Nanobody variants against a pyridoxamine 5'-phosphate oxidase family protein

Target, a pyridoxamine 5'-phosphate oxidase family protein from Intrasporangiaceae (possibly one domain of it): MTRGDGVVSKIGREESWQLLRSTSFGRIGYRLRGRTRITPVNYVVDGSRIVFRTAEGSKFFALKIEDDVALQTDHYDEDHAWSVLVHGIAREITDEPGTADVVARLRPWVPTRKDHVFAIDVDKVRGRRFVLDRSPDWAI
Binder, the starting nanobody (VHH): QVQLVESGGGLVQPRGSLRLSCAASGFKGKIYLMSWYRQAPGKEREMVSTIQVKNGNTNYSDSVKGRFTISRDNAKNTVYLHMNSLKPEDTAVYYCNAVTFLPAPWGQGTQVTVSS

This is the structural model for those sequences.
């Protein structure tokens, strides 16, 4: 299909994973007391899963109760944008063998007293790219 | 127009060293990630190492950790793979890859052969 070549198009699975690997910052969506929450997250890709760290707090406890999560990352410049959305199951891996090596690649971002490490076992990856219409009105 | 050109491969003895280079040219937009992949005969292409262009963060496959080092010349869009302690299992065609807004073509690759 060529209709979306200049505006919006789908990104294949392999390319979506490459874009996920190209950055370390995104947003995680999760459930807390019946509400959908979205918070910033620093992450790394480890094989076919996504690893992040969180302090003990509402997000940590929410993930222990409902493990269905989404993660999203994107990039925007003057002409182009892309977005990658992941759905999967978060599980704690803090004490698993090999986790220390993966954690070393995470960057501290928010001071914490106790870190918990989670992996998202990815179910679906969806990428989109956008060609932005440049005009004087939006170029500020 | 967009090109990735790998070089520096060759025949080397076990425990030897090589430095691969990859020159990227013709890219008009931002490169987000540069990578090395390899493909041994009869096997699928596999990731070896990556480097995030924005922050310099590196990643390595388990099979090469501690032996290989990826680096980048920020001014030239050139990436290197410094391979030490080479093993026969490292024998493969090595390809570099660049992740940009649109997919970049693969280059021809460079052959690395480690004698057994």
């Amino acid at each position: 299909m060529t209709r979306g070549d200049g505006v919006v198009s789908k990104i294949g699975r392999e390319e979506s994973w490459q874009l996920l690997r190209s950055t370390s910052f995104g947003r995680i969506g999760y459930r807390l007391r019946g509400r959908t929450r979205i918070t910033p997250v620093n992450y790394v890709v480890d094989g076919s899963r996504i690893v992040f760290r969180t302090a003990e707090g509402s997000k940590f406890f929410a993930l222990k109760i409902e493990d269905d999560v989404a993660l999203q990352t994107d990039h925007y410049d003057e002409d182009h944008a892309w977005s990658v959305l992941v759905h999967g199951i978060a599980r704690e891996i803090t004490d698993e063998p090999g986790t220390a090596d993966v954690v070393a690649r995470l960057r501290p971002w928010v001071p914490t007293r106790k870190d918990h490490v989670f992996a998202i076992d990815v179910d679906k990856v969806r990428g989109r790219r956008f060609v932005l219409d440049r005009s004087p009105d939006w170029a500020i | 127009q967009v090109q990735l050109v790998e070089s520096g491969g060759g025949l080397v003895q076990p425990r030897g060293s090589l430095r691969l280079s990859c020159a990227a040219s013709g890219f008009k937009g931002k490169i987000y990630l540069m990578s090395w992949y390899r493909q041994a005969p009869g096997k699928e292409r596999e990731m070896v190492s990556t480097i995030q262009v924005k922050n310099g963060n590196t990643n390595y496959s388990d099979s090469v950790k501690g032996r290989f080092t990826i680096s980048r010349d920020n001014a030239k869009n050139t990436v290197y793979l410094h391979m030490n302690s080479l093993k026969p299992e490292d024998t493969a065609v090595y390809y570099c890859n660049a992740v940009t807004f649109l997919p970049a073509p693969w280059g021809q690759g460079t052959q690395v052969t480690v004698s057994s």

Residue numbers run sequentially along each chain as shown, not by an antibody numbering scheme. All structures here are models, and the effects on binding are computed estimates that no experiment has tested. "The parent" is the best design so far, and each variant is built from it and compared with it.

The site on the target combines a helix running through Glu14, Gln18, Leu19, Arg21 and Ser22, the loop residues Thr23 and Ser24 just after it, the stretch from His75 to Trp82, and nearby strand and loop residues, with Arg105 and Arg129 at its edges. It is a mixed surface, with greasy and aromatic patches next to arginines and acids.

In the starting model, binder Tyr32 and Leu33 (CDR1) lie against this surface, Tyr32 on target Leu19, His75 and Trp82, and Leu33 on target Arg21 and Ser22. Gln52 (CDR2) hydrogen-bonds to the backbone of target Arg21 and Thr23 and to Ser24. Asn59 (CDR2) bonds to target Arg105, and framework Lys65 forms a salt bridge with target Asp101. In CDR3, Val99, Phe101, Leu102 and Pro103 supply mostly nonpolar contacts, with Phe101 resting on target His80, Ala81, Arg129, Phe130 and Val131.

Leucine 33 to isoleucine together with threonine 58 to arginine is predicted to be strongly unfavorable for binding. In the parent, Leu33 packs against target Arg21 and Ser22, while Thr58 (CDR2) only grazes target Arg105. The model of the variant is too uncertain to read new contacts from. Arginine 58 would bring a positive charge near target Arg105, so repulsion is a plausible inference, but the pair doesn't show which mutation does the harm. The parent stays the starting design.

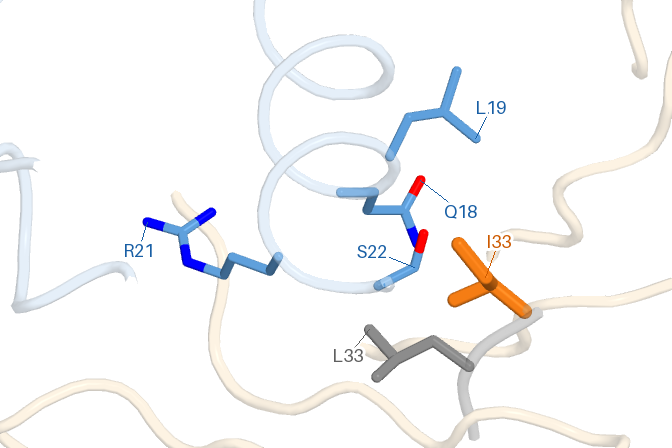
Leucine 33 to isoleucine, old side chain gray and new one orange, with target Gln18, Leu19, Arg21 and Ser22 in blue. The close-ups each come from a single predicted structure, whose polar contacts are dashed; the text goes by what most predictions agree on, which may be fewer bonds.

Mutant: tyrosine 32 to arginine; predicted classification: affinity-enhancing. Tyr32 packs on target Leu19, His75 and Trp82; Arg32 keeps only His75, which it both packs against and hydrogen-bonds. The whole pose shifts. Framework Tyr37 gains packing on target Glu14 and a hydrogen bond to Arg21, and Met47 now packs on Arg21, while Gln52 loses its packing on Ser22 and Thr23 and its bond to Ser24. The contacts of residue 32 alone don't explain the gain, which may owe much to the new pose. This variant becomes the parent, carrying Arg32.

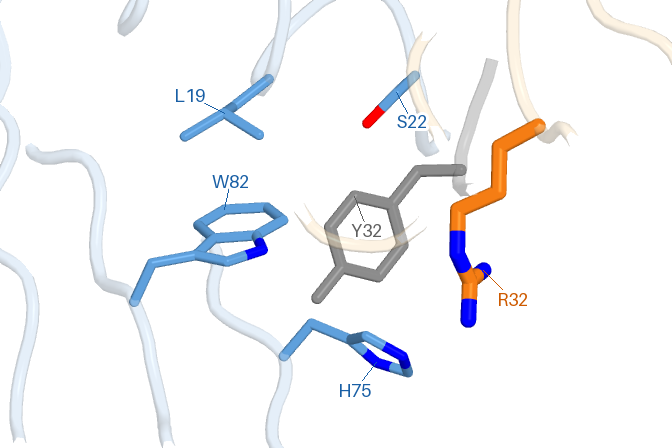
Tyrosine 32 to arginine, with target Leu19, Ser22, His75 and Trp82.

Leucine 33 to asparagine with proline 103 to lysine likely makes a much looser binder than the parent, by prediction. In the shifted pose Leu33 still packs on target Arg21 and Ser22, and Pro103 (CDR3) packs on target Glu15, Gln18 and Leu19. The variant has no dependable modeled pose, so neither new side chain can be placed. Both mutations swap a nonpolar side chain for a polar or charged one, which may cost packing, but their effects can't be separated. The parent is unchanged.

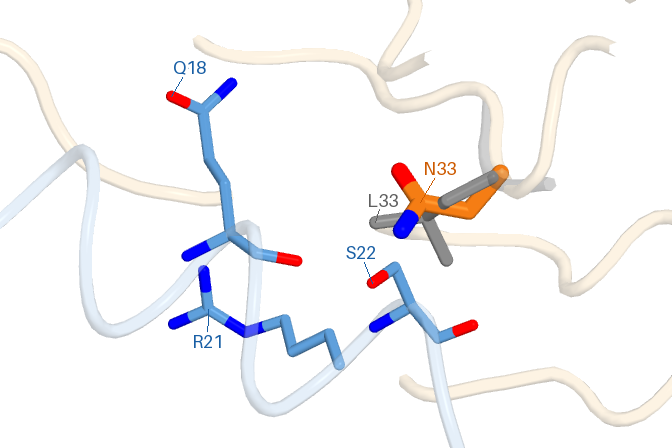
Leucine 33 to asparagine, laid onto the earlier design's pose, with target Gln18, Arg21 and Ser22.

As far as binding the target goes, leucine 33 to serine is predicted to be highly detrimental. Here position 33 changes alone, so the effect belongs to it. Leucine's packing on target Arg21 and Ser22 is at stake, and the model again fails to settle on a trustworthy placement. Serine is smaller and polar, and probably can't replace leucine's greasy bulk. The parent keeps Leu33.

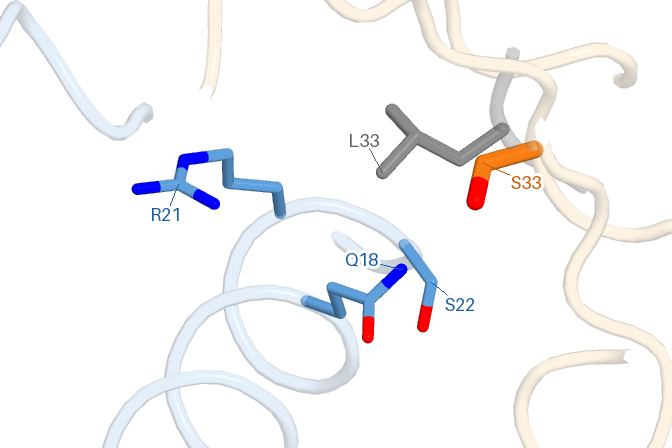
Leucine 33 to serine, with target Gln18, Arg21 and Ser22.

With asparagine 57 to isoleucine and proline 103 to glycine introduced, the predicted affinity of the binder for the target falls sharply. In the parent, the Asn57 side chain (CDR2) hydrogen-bonds to the backbone of target Arg105 and packs on that residue, and Pro103 packs on target Glu15, Gln18 and Leu19. The variant's pose is too doubtful to interpret. Glycine has no side chain with which to replace proline's packing, a possible reason for part of the loss, but isoleucine 57 could also contribute. The parent is unchanged.

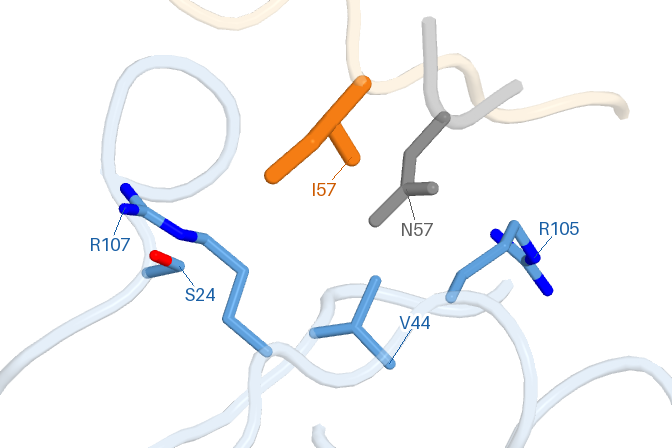
Asparagine 57 to isoleucine, with target Ser24, Val44, Arg105 and Arg107.

Asparagine 59 to histidine is predicted to be strongly unfavorable for binding. The Asn59 side chain hydrogen-bonds to the backbone of target Val45 and Gly47 and packs on Asp46. His59 keeps Gly47 and Asp46 and adds packing and a hydrogen bond to Arg105, but gives up the Val45 bond. Elsewhere, binder Lys65 loses its salt bridge with target Asp46. Losing that charge pair may outweigh the new contacts, though the size of the drop isn't fully explained. The parent keeps Asn59.

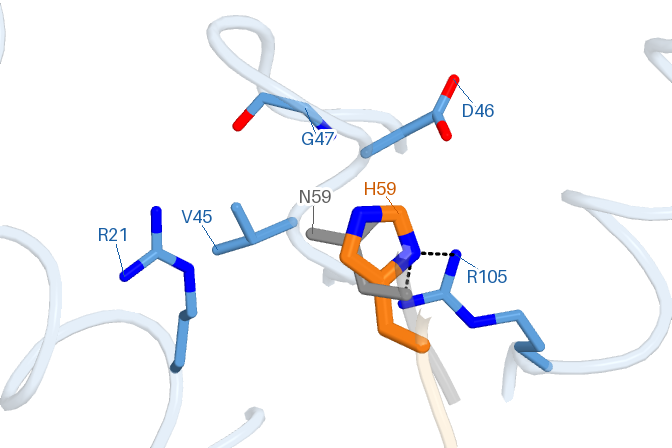
Asparagine 59 to histidine, with target Arg21, Val45, Asp46, Gly47 and Arg105.

Mutant: asparagine 57 to tryptophan; predicted classification: affinity-reducing. Asn57 both packs on target Arg105 and hydrogen-bonds to its backbone. Trp57 keeps the packing and loses the bond. A large aromatic ring against the arginine apparently doesn't make up for what asparagine offered, at least in this parent. The parent keeps Asn57.

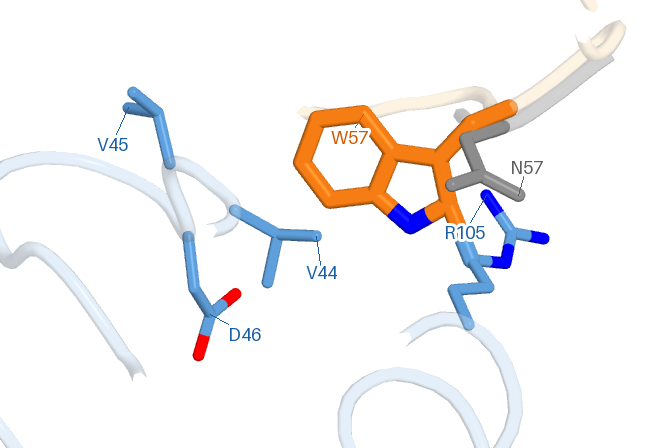
Asparagine 57 to tryptophan, with target Val44, Val45, Asp46 and Arg105.

Phenylalanine 101 to tyrosine likely makes a looser binder than the parent, by prediction. In this pose Phe101 (CDR3) packs on target His75, Tyr76, Asp77, His80, Ala81 and Trp82, and its backbone hydrogen-bonds to Trp82. Tyr101 keeps the backbone bond but packs only on His80, and neighboring Leu102 loses target Leu19. Tyrosine differs from phenylalanine by one hydroxyl, so the added polarity is the likely source of the trouble. The parent keeps Phe101.

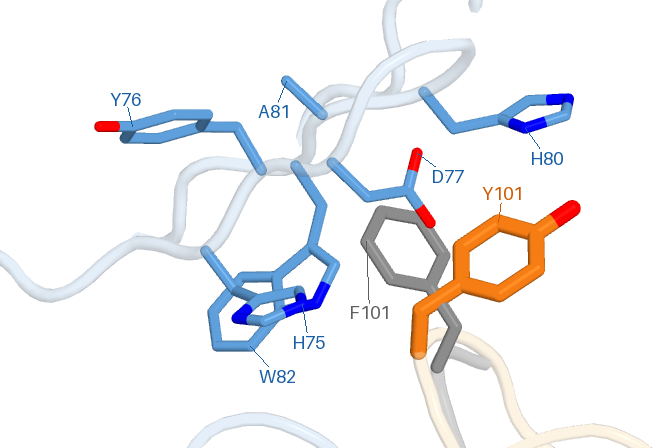
Phenylalanine 101 to tyrosine, with target His75, Tyr76, Asp77, His80, Ala81 and Trp82.

As far as binding the target goes, leucine 33 to histidine is predicted to be highly detrimental. Leu33's packing on target Arg21 and Ser22 is again what changes, and no reliable arrangement emerges for the variant. Histidine has size but is polar, so bulk without greasiness is probably not enough here. The parent is unchanged.

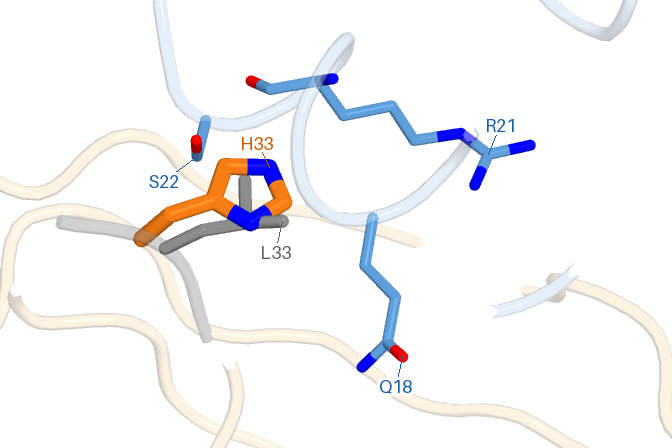
Leucine 33 to histidine, with target Gln18, Arg21 and Ser22.

With leucine 33 to isoleucine and asparagine 97 to alanine introduced, the predicted affinity falls sharply. This time the pose can be read, and Ile33 packs on target Arg21 and Ser22 just as leucine does. Asn97 (CDR3) hydrogen-bonds to target Gln18, which alanine's side chain can't do. Trp106 gains packing on Gln18, but Gln52 loses its bond to the backbone of Thr23, and Asn57 its bond to the backbone of Arg105. Weaker polar contacts may explain the drop, without showing which mutation starts it. The parent is unchanged.

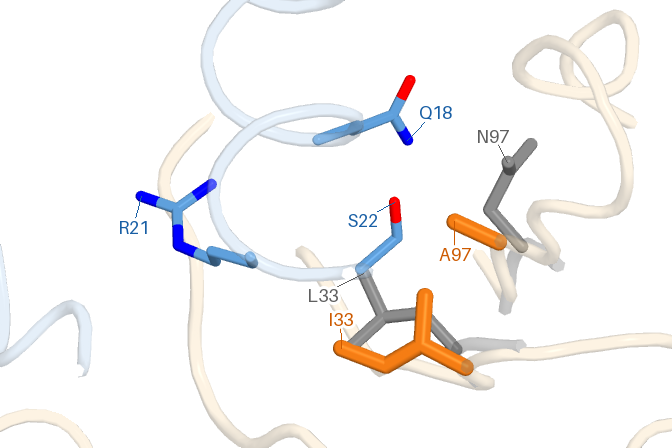
Leucine 33 to isoleucine and asparagine 97 to alanine, with target Gln18, Arg21 and Ser22.

Asparagine 57 to glycine with phenylalanine 101 to valine is predicted to be strongly unfavorable for binding. Gly57 has no lasting contact with the target, so everything Asn57 did at Arg105 is gone. Val101 keeps the backbone bond to target Trp82 but packs only on Asp77, and Leu102 again loses Leu19. Valine is probably too small to cover the surface phenylalanine covers, though the loss at position 57 may weigh in too. The parent is unchanged.

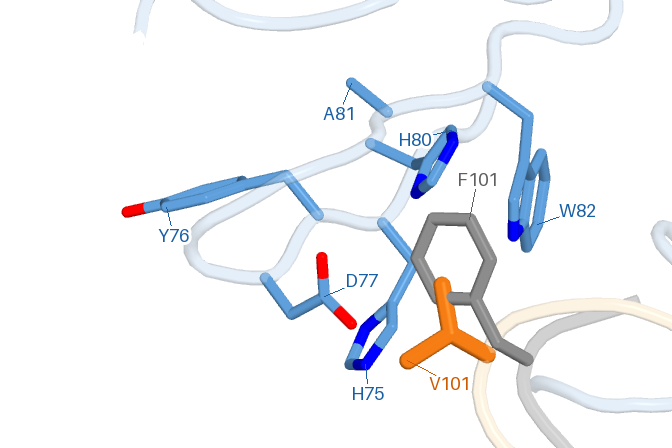
Phenylalanine 101 to valine, with target His75, Tyr76, Asp77, His80, Ala81 and Trp82.

Mutant: valine 99 to threonine with leucine 102 to phenylalanine; predicted classification: affinity-reducing. Val99 packs on target Ser22, whereas Thr99 makes only marginal contact with Gln18, Leu19 and Ser22. Phe102 keeps Trp82 and Arg129 and exchanges Leu19 for His80. Leu33 gains packing on Gln18. Threonine's extra polarity may weaken the packing at position 99, but the blame can't be divided between the two. The parent is unchanged.

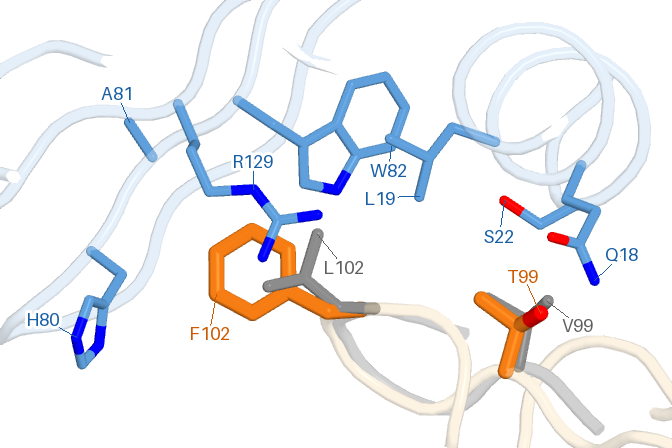
Leucine 102 to phenylalanine and valine 99 to threonine, with target Gln18, Leu19, Ser22, His80, Ala81, Trp82 and Arg129.

Asparagine 57 to isoleucine with phenylalanine 101 to methionine likely makes a tighter binder than the parent, by prediction. Ile57 gives up asparagine's bond and packing at target Arg105 for faint contact with Ser24, Val44, Arg105 and Arg107. Met101 packs on all six residues that phenylalanine covered, from His75 to Trp82, while its backbone bond moves from Trp82 to Arg129. Leu33 and Val99 now pack on Gln18 and Leu102 on His80, whereas Tyr37 loses its bond to Arg21, Val99 loses Ser22 and Leu102 loses Leu19. Methionine is long, flexible and nonpolar, which plausibly lets it hold the greasy contacts, but the gain belongs to the pair. The new parent carries Arg32, Ile57 and Met101.

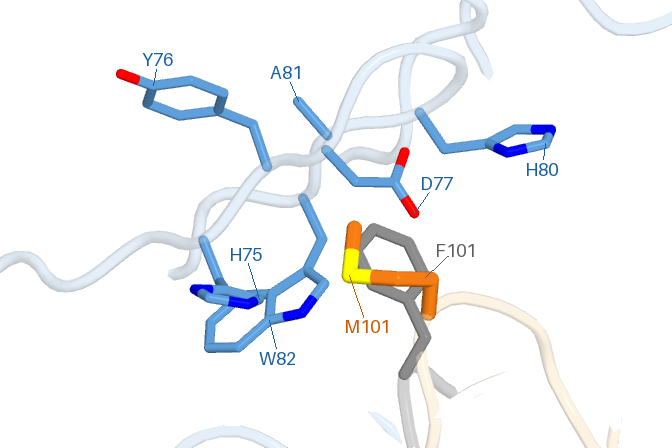
Phenylalanine 101 to methionine, with target His75, Tyr76, Asp77, His80, Ala81 and Trp82.

As far as binding the target goes, lysine 28 to threonine with asparagine 59 to histidine is predicted to be beneficial. Residue 28 (CDR1) has no steady contact with the target before or after. Asn59 hydrogen-bonds to the backbone of target Val45; His59 instead packs on Val45 and Arg21. Ser35 gains a hydrogen bond to Gln18, while Asn97 loses its own, and Met47 and Thr50 lose packing on Arg21. Histidine's larger ring may suit this packing, but the contacts don't settle how much each mutation adds. The same histidine did badly in an earlier parent, so its value seems to depend on the surroundings. The new parent adds Thr28 and His59.

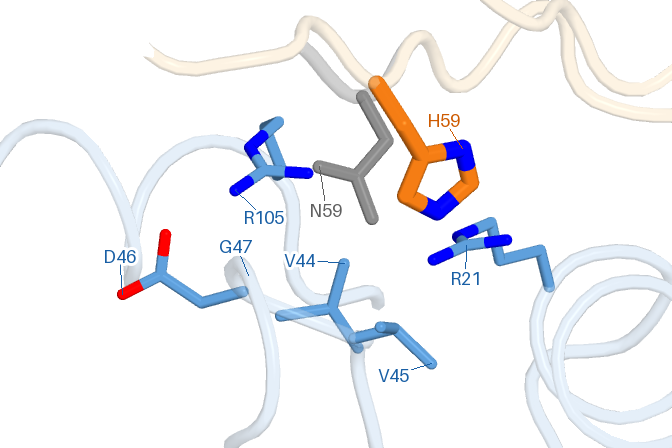
Asparagine 59 to histidine, with target Arg21, Val44, Val45, Asp46, Gly47 and Arg105.

With histidine 59 to isoleucine and methionine 101 to leucine introduced, the predicted affinity falls sharply. His59 packs on target Arg21 and Val45, and Met101 spans the stretch from His75 to Trp82 with a backbone bond to Arg129. None of this can be checked in the variant, whose modeled position isn't reliable. Leucine is shorter than methionine and may reach less of that stretch, but isoleucine 59 could be equally at fault. The parent is unchanged.

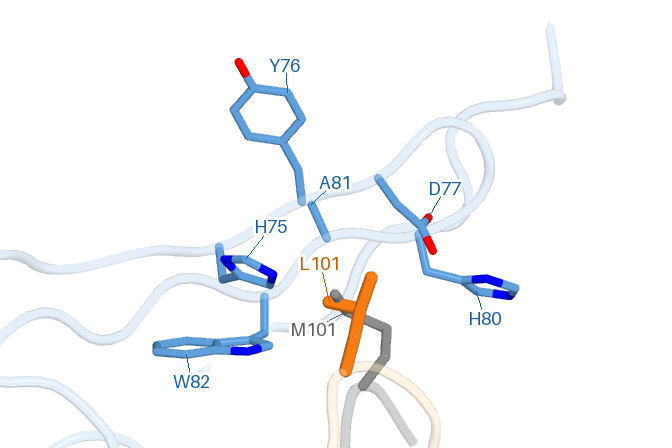
Methionine 101 to leucine, with target His75, Tyr76, Asp77, His80, Ala81 and Trp82.

Glutamine 52 to leucine is predicted to be strongly unfavorable for binding. In this parent the Gln52 side chain hydrogen-bonds to the backbone of target Arg21 and Thr23 and to Ser24, and packs on Ser22. Leu52 has only slight contact with Arg21 and Ser22, and the backbone bond from Thr58 to target Arg105 is lost as well. Leucine's side chain can't form hydrogen bonds, which probably accounts for much of the drop. The parent keeps Gln52.

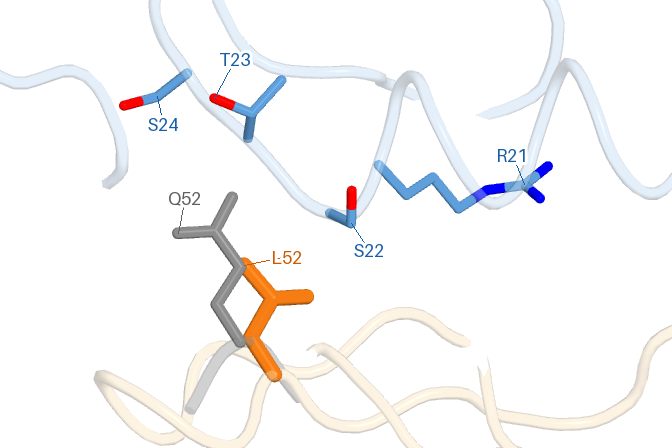
Glutamine 52 to leucine, with target Arg21, Ser22, Thr23 and Ser24.

Mutant: threonine 50 to isoleucine; predicted classification: strongly affinity-reducing. Thr50 (CDR2) hardly meets target Gln18 and Arg21, while Ile50 packs on Arg21. His59 picks up packing and a hydrogen bond at Arg105, and Asn97 a bond to Gln18. Against that, Leu33 loses its packing on Gln18, Ser35 its bond to Gln18, and Tyr37 its bond to Glu14. The bulkier side chain may disturb its neighbors more than its own contact repays. The parent keeps Thr50.

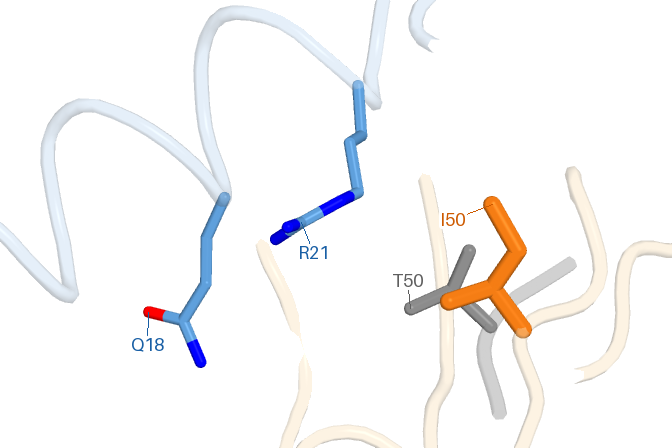
Threonine 50 to isoleucine, with target Gln18 and Arg21.

Arginine 32 to serine with proline 103 to threonine likely makes a looser binder than the parent, by prediction. Arg32 packs on target His75, but Ser32 merely brushes Ser22. Pro103 packs on Arg129, and Thr103 has only weak contact with Glu15 and Arg129. Tyr37 gains a bond to Arg21, and His59 moves from Arg21 and Val45 to Asp46 and the backbone of Gly47, while Ser35 loses Gln18. Serine is too short to replace arginine's reach, a likely part of the cost, though threonine 103 may share it. The parent is unchanged.

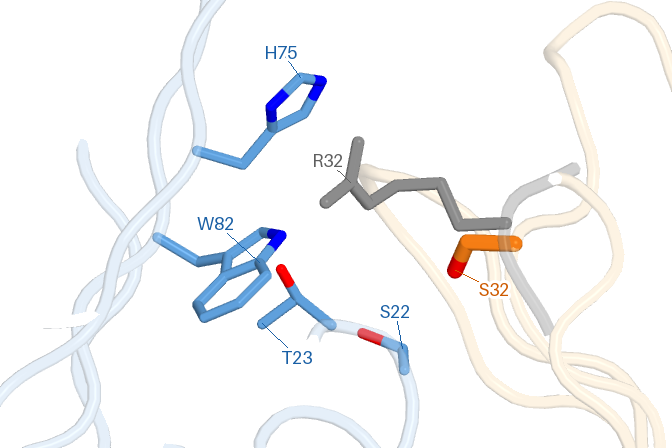
Arginine 32 to serine, with target Ser22, Thr23, His75 and Trp82.

The best design overall is therefore the parent with Thr28, Arg32, Ile57, His59 and Met101. It is predicted to bind far better than the starting nanobody, and its modeled interface is a confident one.

Best design: QVQLVESGGGLVQPRGSLRLSCAASGFTGKIRLMSWYRQAPGKEREMVSTIQVKNGITHYSDSVKGRFTISRDNAKNTVYLHMNSLKPEDTAVYYCNAVTMLPAPWGQGTQVTVSS

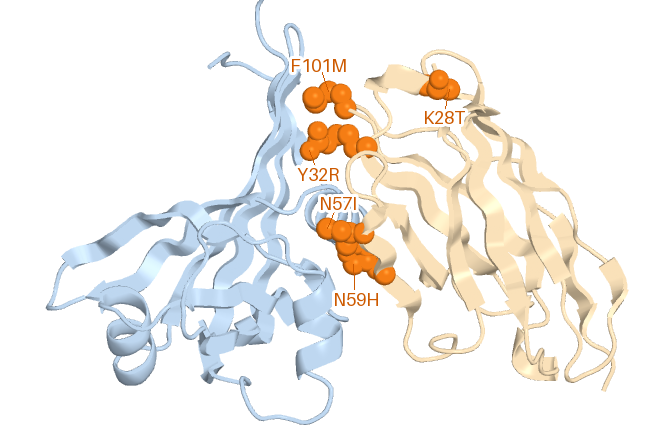
The whole final complex, target pale blue and binder pale orange, with side chains that differ from the start as orange spheres.

For this target, the predictions favor a greasy core held in place by a few exact polar contacts. Position 33 wants leucine, against target Gln18, Arg21 and Ser22. Serine and histidine each fail there alone; asparagine and isoleucine fail only in pairs, so the case against them is less certain. Position 101 wants a long, nonpolar side chain along His75 to Trp82. Methionine appears in an improved pair, phenylalanine serves well before it, and tyrosine is worse on its own. Valine and leucine fall short alongside other mutations.

Position 52 needs glutamine's hydrogen bonds to the loop after the first helix, and position 50 favors a modest threonine over a bulkier isoleucine. Arginine at 32 helps next to His75, though partly, perhaps, through the shift in pose. Histidine at 59 is favored only in the later setting, where it packs on Arg21 and Val45, so it should be judged together with its neighbors. At 57, tryptophan is worse than asparagine, while isoleucine is acceptable beside Met101 but not proven helpful by itself. Proline 103 is best left alone, since every variant that replaces it does worse, though always with a second mutation present. The main things to avoid are polar replacements in the greasy contacts, greasy ones where glutamine 52 bonds, and added bulk at position 50.